A binder for the NifU N-terminal domain-containing protein of Salinisphaera sp. Q1T1-3, from the NIF system of FeS cluster assembly, faces a mixed chemical problem. The site combines a greasy helix, loops with exposed backbone and a strand bearing a tyrosine, with charges scattered around them. Covering the nonpolar parts releases water, but any polar group buried along the way needs a new partner.

Target sequence: MTGRSPVMAHFLAPAHARCDVDSDQWHADAVIETPGADARGRLFLRVDDQGRLTAAFAAYGPPVVIAVLDGLCARVSGQTVASAQSLMPNDIEQAFCLSATQRYAAVMAIDVLAKALSNLGR

Starting minibinder, 72 residues long: SREEKIEKVRKLNEEVFNLWEKGASKEEIEKAAEKALDYLVENLLKKYGKKDPETYALLMQLSYAKKYKKFL

Modelled complex:
């Protein structure tokens, strides 16, 4: 674990992975698919009374997809909605040292985040 | 014990990751993932189910297994 790449660390220990979608816990969710990579991600969000997010995900796909979604959840959890809205694909690409062929996972993650954030609330 | 079974699957899943990272063939990755999935199903999934976060995390890592989608 210590000294592992971010992709390896998040893939092999995805702390934010959840199967169960018992909806009473989560305030919003969104799904994204990338059929060319046979990848699918679902992001779940909850906001507390201090305006801070908790995130979890379910996914299947190449290891980079799972790793990036777990890292996204780690990044977003504890943040405000406004802070989460400022994340861009390049932030993910740099944090995970993604190659050009892996960039799609960062786009996928930011797109599903934006969709889930738009579904918050109400 | 549960912890020993979790650790066994973690090692099998790390093998899958290492194959993927070095660019092994799809067939080679699938074979390793099927082996890990068979063990996971028999030793963790049947007993603890997908709602157990540790079991689900290990299952999620095995999407290259041909049988994987049967457990979604």
């Amino acid at each position: 674990m210590t000294g592992r790449s971010p992709v390896m660390a998040h893939f092999l220990a995805p702390a934010h992975a959840r199967c169960d979608v018992d909806s009473d816990q989560w305030h919003a969710d969104a799904v994204i698919e990338t059929p060319g990579a046979d990848a699918r991600g679902r992001l779940f969000l909850r906001v507390d009374d201090q305006g801070r997010l908790t995130a979890a995900f379910a996914a299947y796909g190449p290891p980079v997809v799972i790793a990036v979604l777990d890292g996204l959840c780690a990044r977003v959890s504890g943040q405000t909605v406004a802070s989460a809205q400022s994340l861009m694909p390049n932030d993910i690409e740099q944090a995970f040292c993604l190659s050009a062929t892996q960039r799609y996972a960062a786009v996928m993650a930011i797109d599903v985040l934006a969709k889930a954030l738009s579904n918050l609330g109400r | 014990s549960r912890e020993e079974k979790i650790e066994k699957v973690r090692k099998l899943n790390e093998e899958v990751f290492n194959l993927w990272e070095k660019g092994a063939s799809k067939e080679e990755i699938e074979k390793a993932a099927e082996k890990a999935l068979d063990y996971l199903v028999e030793n963790l999934l049947k007993k603890y189910g997908k709602k157990d976060p540790e079991t689900y995390a290990l299952l999620m890592q095995l999407s290259y297994a041909k049988k994987y989608k049967k457990f979604l």

Every structure and effect here came from a structure prediction model and its assessment of the interface, without experimental confirmation. Each design added mutations to the best binder so far, called the template.

The first design combined T55I and Y64A. Thr55, in helix 3, had no lasting contact with the target, while the loop residue Tyr64 lay against target Pro62 and Pro63. The design ranked better. Neither new side chain held a contact, binder Pro53 reached target Arg18, and binder Trp20 left target Val7 and Val64. These contacts did not readily explain the gain. Both mutations were carried forward in the template.

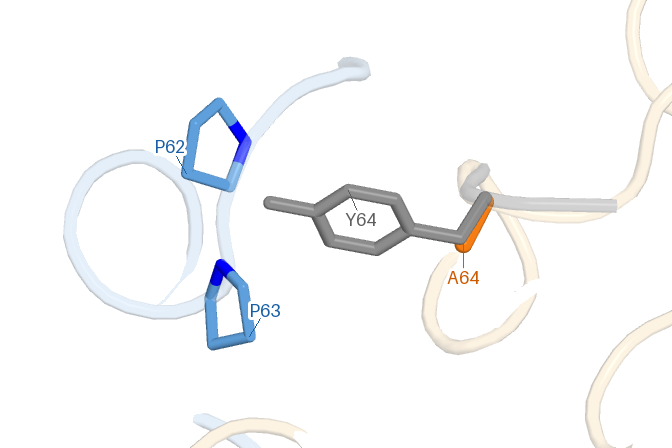
Y64A beside target Pro62 and Pro63, with the old side chain gray, the new one orange and target residues blue. Each close-up shows one of several predicted models, with close polar atoms joined by dashes; a bond that most other predictions lack is treated as absent in the text.

N13D and F17H changed helix 1, where Asn13 grazed target Leu12 and Phe17 nestled among target Val7, Met8, Phe11 and Pro63. The pair came out far behind in the prediction, and the binder could not be placed reliably. Histidine is smaller and more polar than phenylalanine and probably suited this oily patch poorly, though the new aspartate may have contributed.

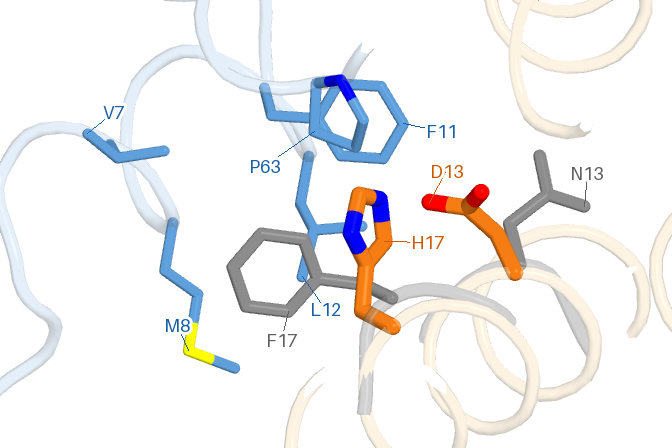
F17H and N13D, laid onto the template's pose, with target Val7, Met8, Phe11, Leu12 and Pro63.

In helix 3, M60Q replaced a methionine touching target Pro14, Ala17, Phe57, Ala59 and Ile66. Alongside it, Q61K replaced a glutamine that rested on target Phe11 and Leu12 and hydrogen-bonded to their backbone. This design was expected to be a much weaker binder. The pose moved, Gln60 bonded to the backbone of target Ala59, and Lys61 made only a main-chain bond to target Gly61. The new bonds apparently could not repay the lost ones and the polarity added to a nonpolar patch.

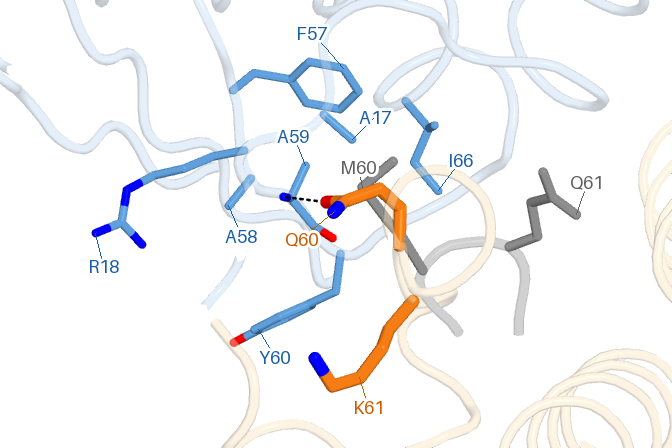
M60Q and Q61K with target Ala17, Arg18, Phe57, Ala58, Ala59, Tyr60 and Ile66.

Next came W20Y, at a helix 1 tryptophan touching target Pro63, and Q61D, at the glutamine bonded to target Phe11 and Leu12. The result ranked far worse. Tyr20 kept the proline contact, but Asp61 merely touched target Phe11. Aspartate is shorter than glutamine and its charged side chain cannot donate a hydrogen bond, a likely handicap here.

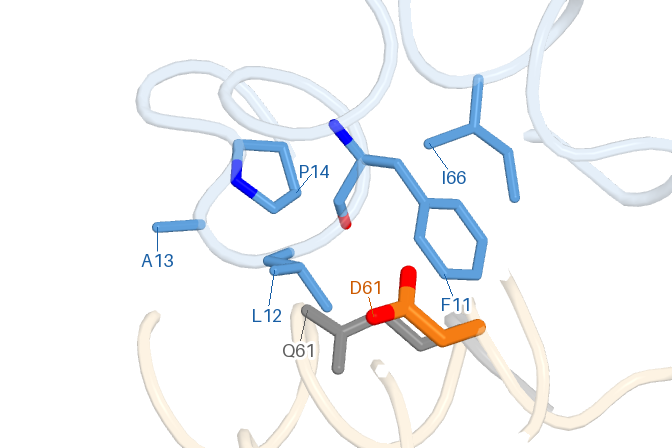
Q61D with target Phe11, Leu12, Ala13, Pro14 and Ile66.

N13I was paired with K69L. Asn13 only brushed target Leu12, whereas Lys69, in helix 4, formed a salt bridge with target Asp38 and leaned on target Tyr60. The combination was computed to be highly unfavorable. Ile13 remained marginal, Leu69 held neither partner, and the binder shifted. Losing the charge pair may have loosened this end of the interface.

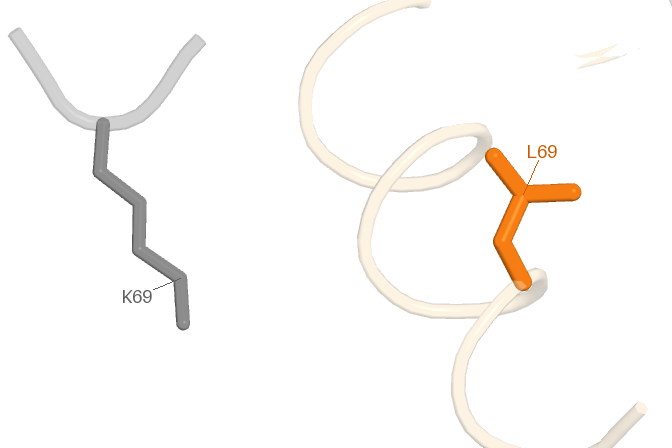
K69L, with the old binder laid onto the new pose.

E14S and L72I altered widely separated positions. Glu14, in helix 1, made a salt bridge with target Arg4 and touched target Met8 and Leu12, while the terminal Leu72 lay on target Tyr60. This design ranked worse. Ser14 scarcely reached target Leu12 and Ile72 had no stable partner, so the missing salt bridge and packing plausibly shared the blame.

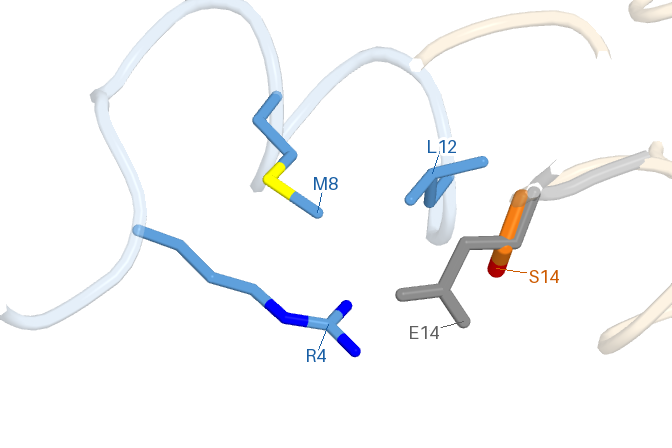
E14S with target Arg4, Met8 and Leu12.

K51Y replaced a loop lysine resting on target Val21, and Q61I replaced the glutamine bonded to target Phe11 and Leu12. The prediction put the pair far behind. Tyr51 added target Cys19, and Ile61 touched target Phe11, Pro14 and Ile66 without hydrogen bonds. Extra nonpolar contact seemed a poor substitute for satisfying the target's backbone.

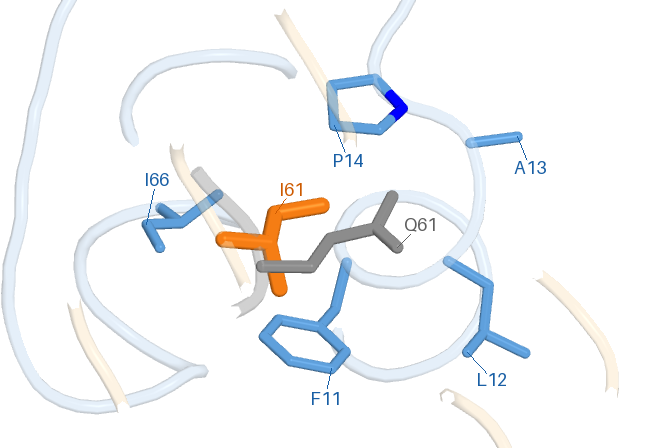
Q61I with target Phe11, Leu12, Ala13, Pro14 and Ile66.

Back in helix 1, F17P removed the ring lying among target Val7, Met8, Phe11 and Pro63, and E21R reversed a charge that skimmed target Ser5. The design ranked far worse, with no dependable binding pose. Proline lacks the backbone hydrogen that a helix needs, so it may have distorted the helix as well as vacating the patch.

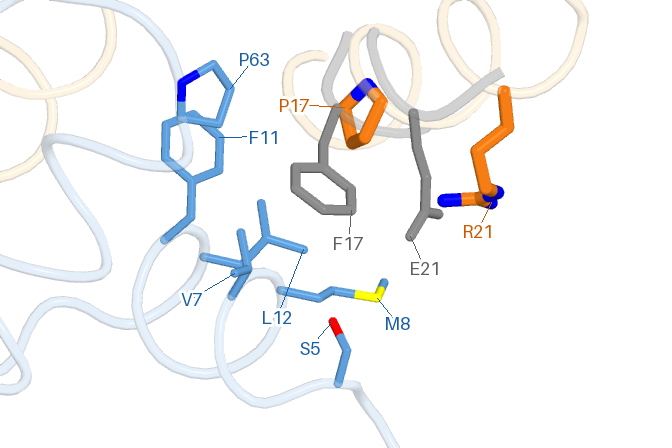
F17P and E21R, laid onto the template's pose, with target Ser5, Val7, Met8, Phe11, Leu12 and Pro63.

F17N and Q61F swapped the chemistry of two residues that both touched target Phe11, putting an amide in place of the ring and a ring in place of the amide. A much weaker binder was expected, and its placement was uncertain. The two positions apparently had distinct jobs, one covering side chains and the other bonding to backbone.

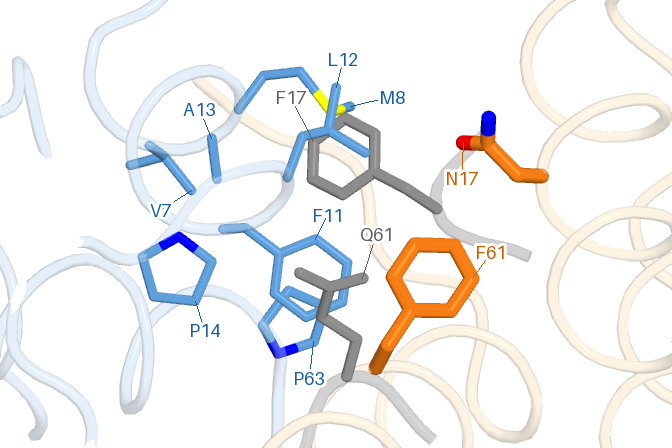
Q61F and F17N with target Val7, Met8, Phe11, Leu12, Ala13, Pro14 and Pro63.

Another design joined E21K, at the glutamate just reaching target Ser5, to Q61S, at the glutamine bonded to target Phe11 and Leu12. It came out behind in the prediction. Lys21 found no lasting partner, and Ser61 touched target Phe11 without bonding. Binder Arg10 picked up the backbone of target Leu12 instead, which may have softened the loss.

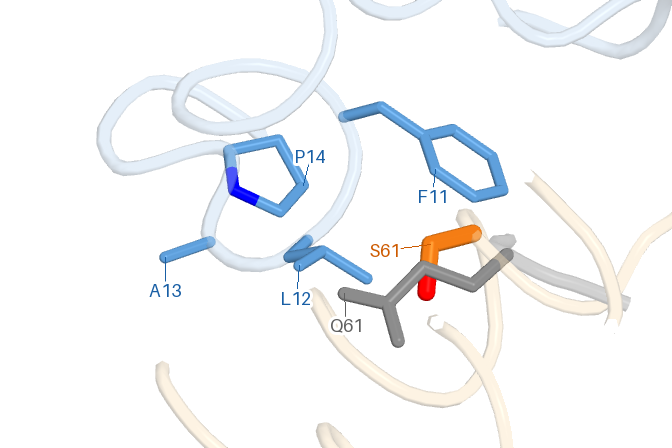
Q61S with target Phe11, Leu12, Ala13 and Pro14.

W20V and S63M followed. Trp20 touched target Pro63, while the loop residue Ser63 sat against target Tyr60 and Gly61 and bonded to the glycine's backbone. These mutations were computed to be strongly unfavorable. In a displaced pose, Val20 lost contact and Met63 kept only target Tyr60. A small hydroxyl probably fitted this close approach better than a long nonpolar chain, though the lost tryptophan could also have mattered.

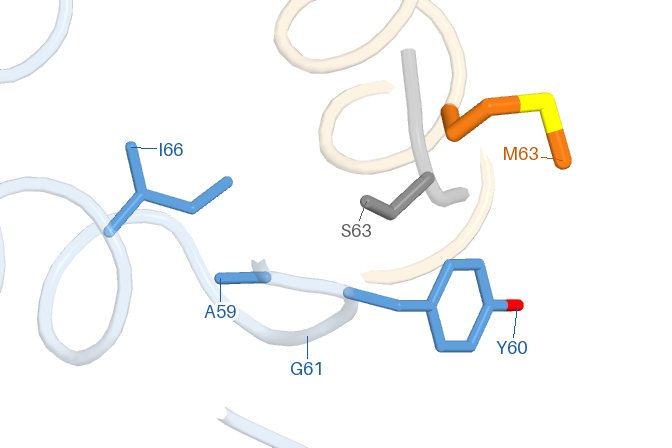
S63M with target Ala59, Tyr60, Gly61 and Ile66.

N13D, at the asparagine grazing target Leu12, returned with F17W, which enlarged the ring among target Val7, Met8, Phe11 and Pro63. The design ranked far worse. The binder moved, and Trp17 touched target Met8, Phe11 and Leu12 but left Val7 and Pro63. The patch may have been sensitive to ring size, although the aspartate's effect could not be separated.

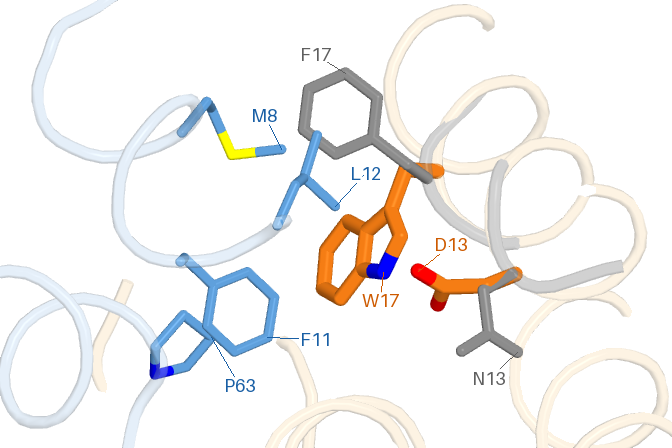
F17W and N13D with target Met8, Phe11, Leu12 and Pro63, the old binder laid onto the new pose.

F17V and Q61T put short, branched side chains in place of the ring and the amide that met at target Phe11. This was expected to be a far weaker binder. In a changed pose, Val17 reached only target Met8 and Leu12, while Thr61 touched target Phe11 and Pro14 without bonding. New polar links from binder Asn18 and Glu21 to target Arg4 evidently did not compensate.

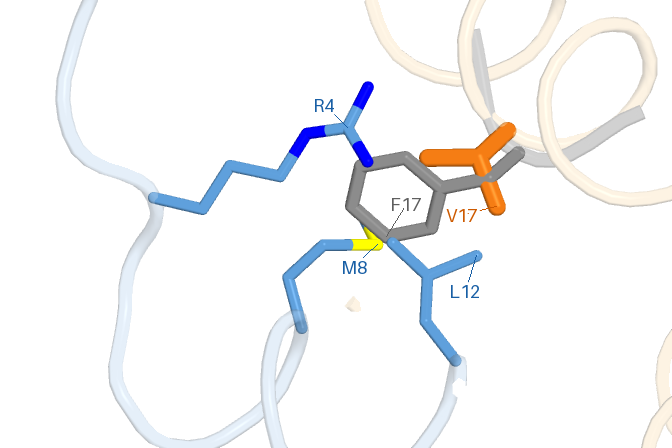
F17V with target Arg4, Met8 and Leu12, the old binder laid onto the new pose.

K50I and L72I concerned two loop residues, Lys50 on target Cys19 and Leu72 on target Tyr60. The pair finished far behind in the prediction. Both isoleucines kept those partners and Ile72 added target Ala59, so local contacts offered little explanation. The cost may have arisen in helix 1, where Glu14 left target Met8 and Leu12, and Phe17 left target Val7.

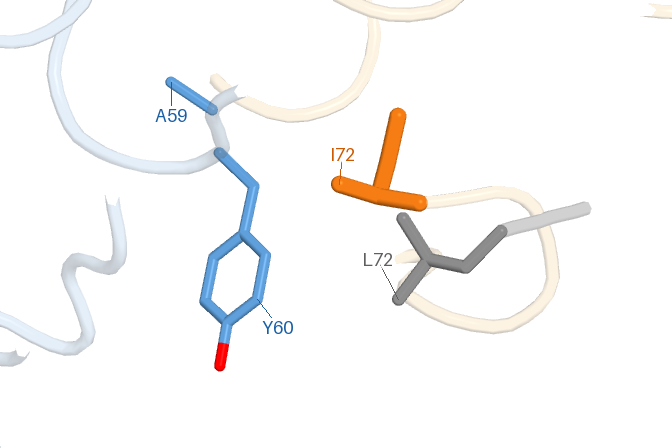
L72I with target Ala59 and Tyr60.

Y56V shortened a helix 3 tyrosine spanning target Ala17, Arg18, Cys19 and Ala58, while Q61S shortened the glutamine bonded to target Phe11 and Leu12. Together they ranked far worse. Val56 retained only target Ala17 and Arg18, and Ser61 bonded to target Phe11 but not Leu12. Both replacements probably lacked the necessary reach.

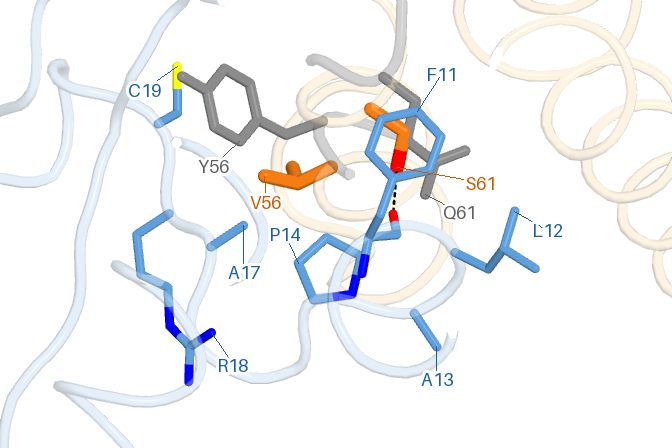
Y56V and Q61S with target Phe11, Leu12, Ala13, Pro14, Ala17, Arg18 and Cys19.

N18Y changed a helix 1 asparagine that brushed target Met8, and M60V shortened the methionine touching target Pro14, Ala17, Phe57, Ala59 and Ile66. This design came out ahead in the prediction. Tyr18 had no persistent contact, Val60 kept only target Ala59 and Ile66, and binder Tyr68 gained a hydrogen bond to the backbone of target Ala59. A compact nonpolar residue may have let helix 4 settle against the strand, but neither mutation was tested alone. Both joined the template.

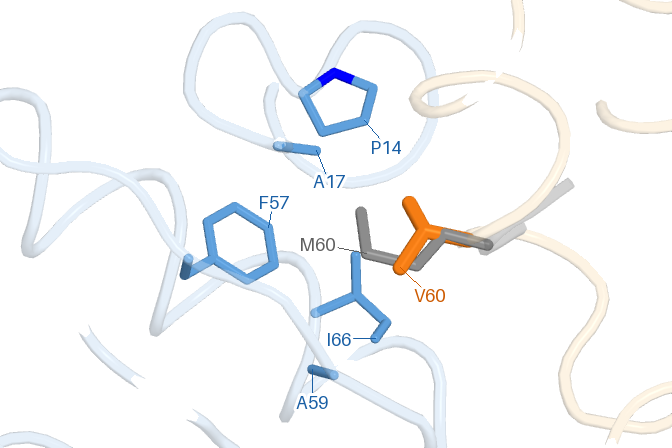
M60V with target Pro14, Ala17, Phe57, Ala59 and Ile66.

On this template, K51V removed a lysine that now formed a salt bridge with target Asp22, and Y56V removed the ring across target Ala17, Arg18, Cys19 and Ala58. The change was computed to be very unfavorable. Val51 held no contact, Val56 missed target Ala58, and binder Lys50 and Pro53 lost their partners too. The smaller residues seemed to loosen this whole stretch.

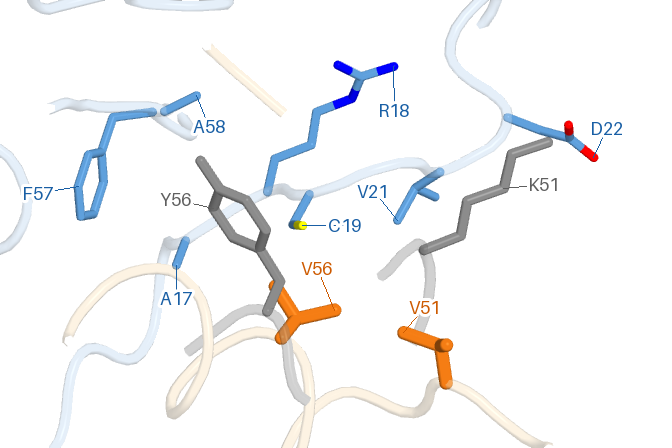
Y56V and K51V with target Ala17, Arg18, Cys19, Val21, Asp22, Phe57 and Ala58.

F17V was then combined with K50E. Phe17 still lay among target Val7, Met8, Phe11 and Pro63, and Lys50 against target Cys19. The design ranked far worse and gave no trustworthy pose. Valine probably underfilled the hydrophobic patch, and a negative charge in the loop near target Asp22 may have added to the cost.

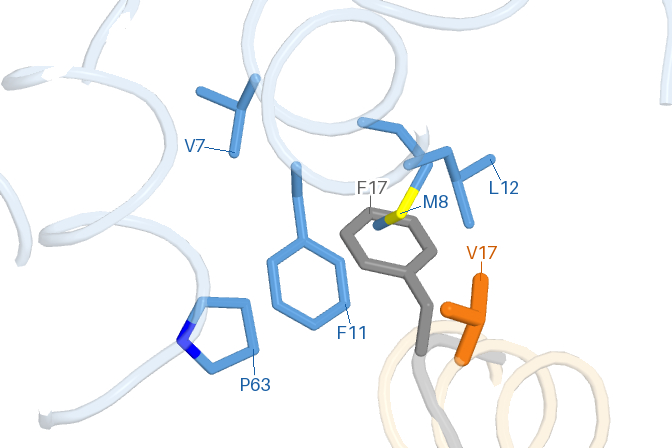
F17V with target Val7, Met8, Phe11, Leu12 and Pro63.

K50F and A57T added bulk where Lys50 met target Cys19 and where Ala57, in helix 3, met target Pro14. The prediction placed them far behind. Phe50 hardly reached the cysteine, Thr57 stayed on the proline, and binder Pro53 and Tyr56 lost target Arg18 and Ala58, respectively. The bulkier residues may have disturbed the seating of helix 3.

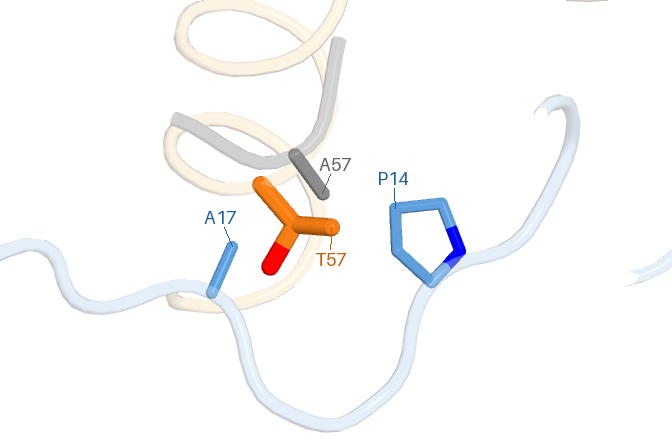
A57T with target Pro14 and Ala17.

The best design overall carried N18Y, T55I, M60V and Y64A. It ranked far better than the starting binder, and its interface was predicted with confidence.

Final sequence: SREEKIEKVRKLNEEVFYLWEKGASKEEIEKAAEKALDYLVENLLKKYGKKDPEIYALLVQLSAAKKYKKFL

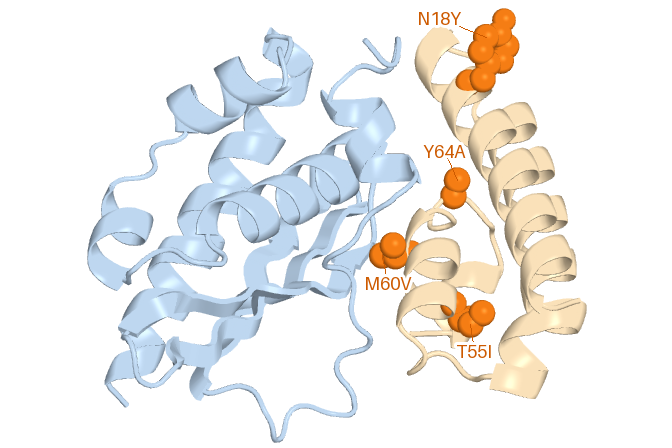
The whole final complex, with the target pale blue, the binder pale orange and side chains that differ from the start as orange spheres.

The predictions favored a binder with a phenylalanine at position 17 to cover target Val7, Met8, Phe11 and Pro63, and a glutamine at 61 to reach the backbone of target Leu12. Along helix 3, they favored the broad ring of Tyr56, a small Ala57 and a compact, nonpolar Val60. Binder Ser63 and Tyr68 supplied hydrogen bonds to the backbone of target Gly61 and Ala59, while binder Trp20, Lys50 and Leu72 added packing. Binder Glu14, Lys51 and Lys69 matched the charges of target Arg4, Asp22 and Asp38, respectively.

Because mutations always came in pairs, these preferences for single positions remained inferences. Taken together, the predictions argued against resizing the binder's ring at 17 or making it polar, replacing the amide at 61, shrinking the tyrosine at 56, and trading salt bridges or backbone hydrogen bonds for nonpolar side chains.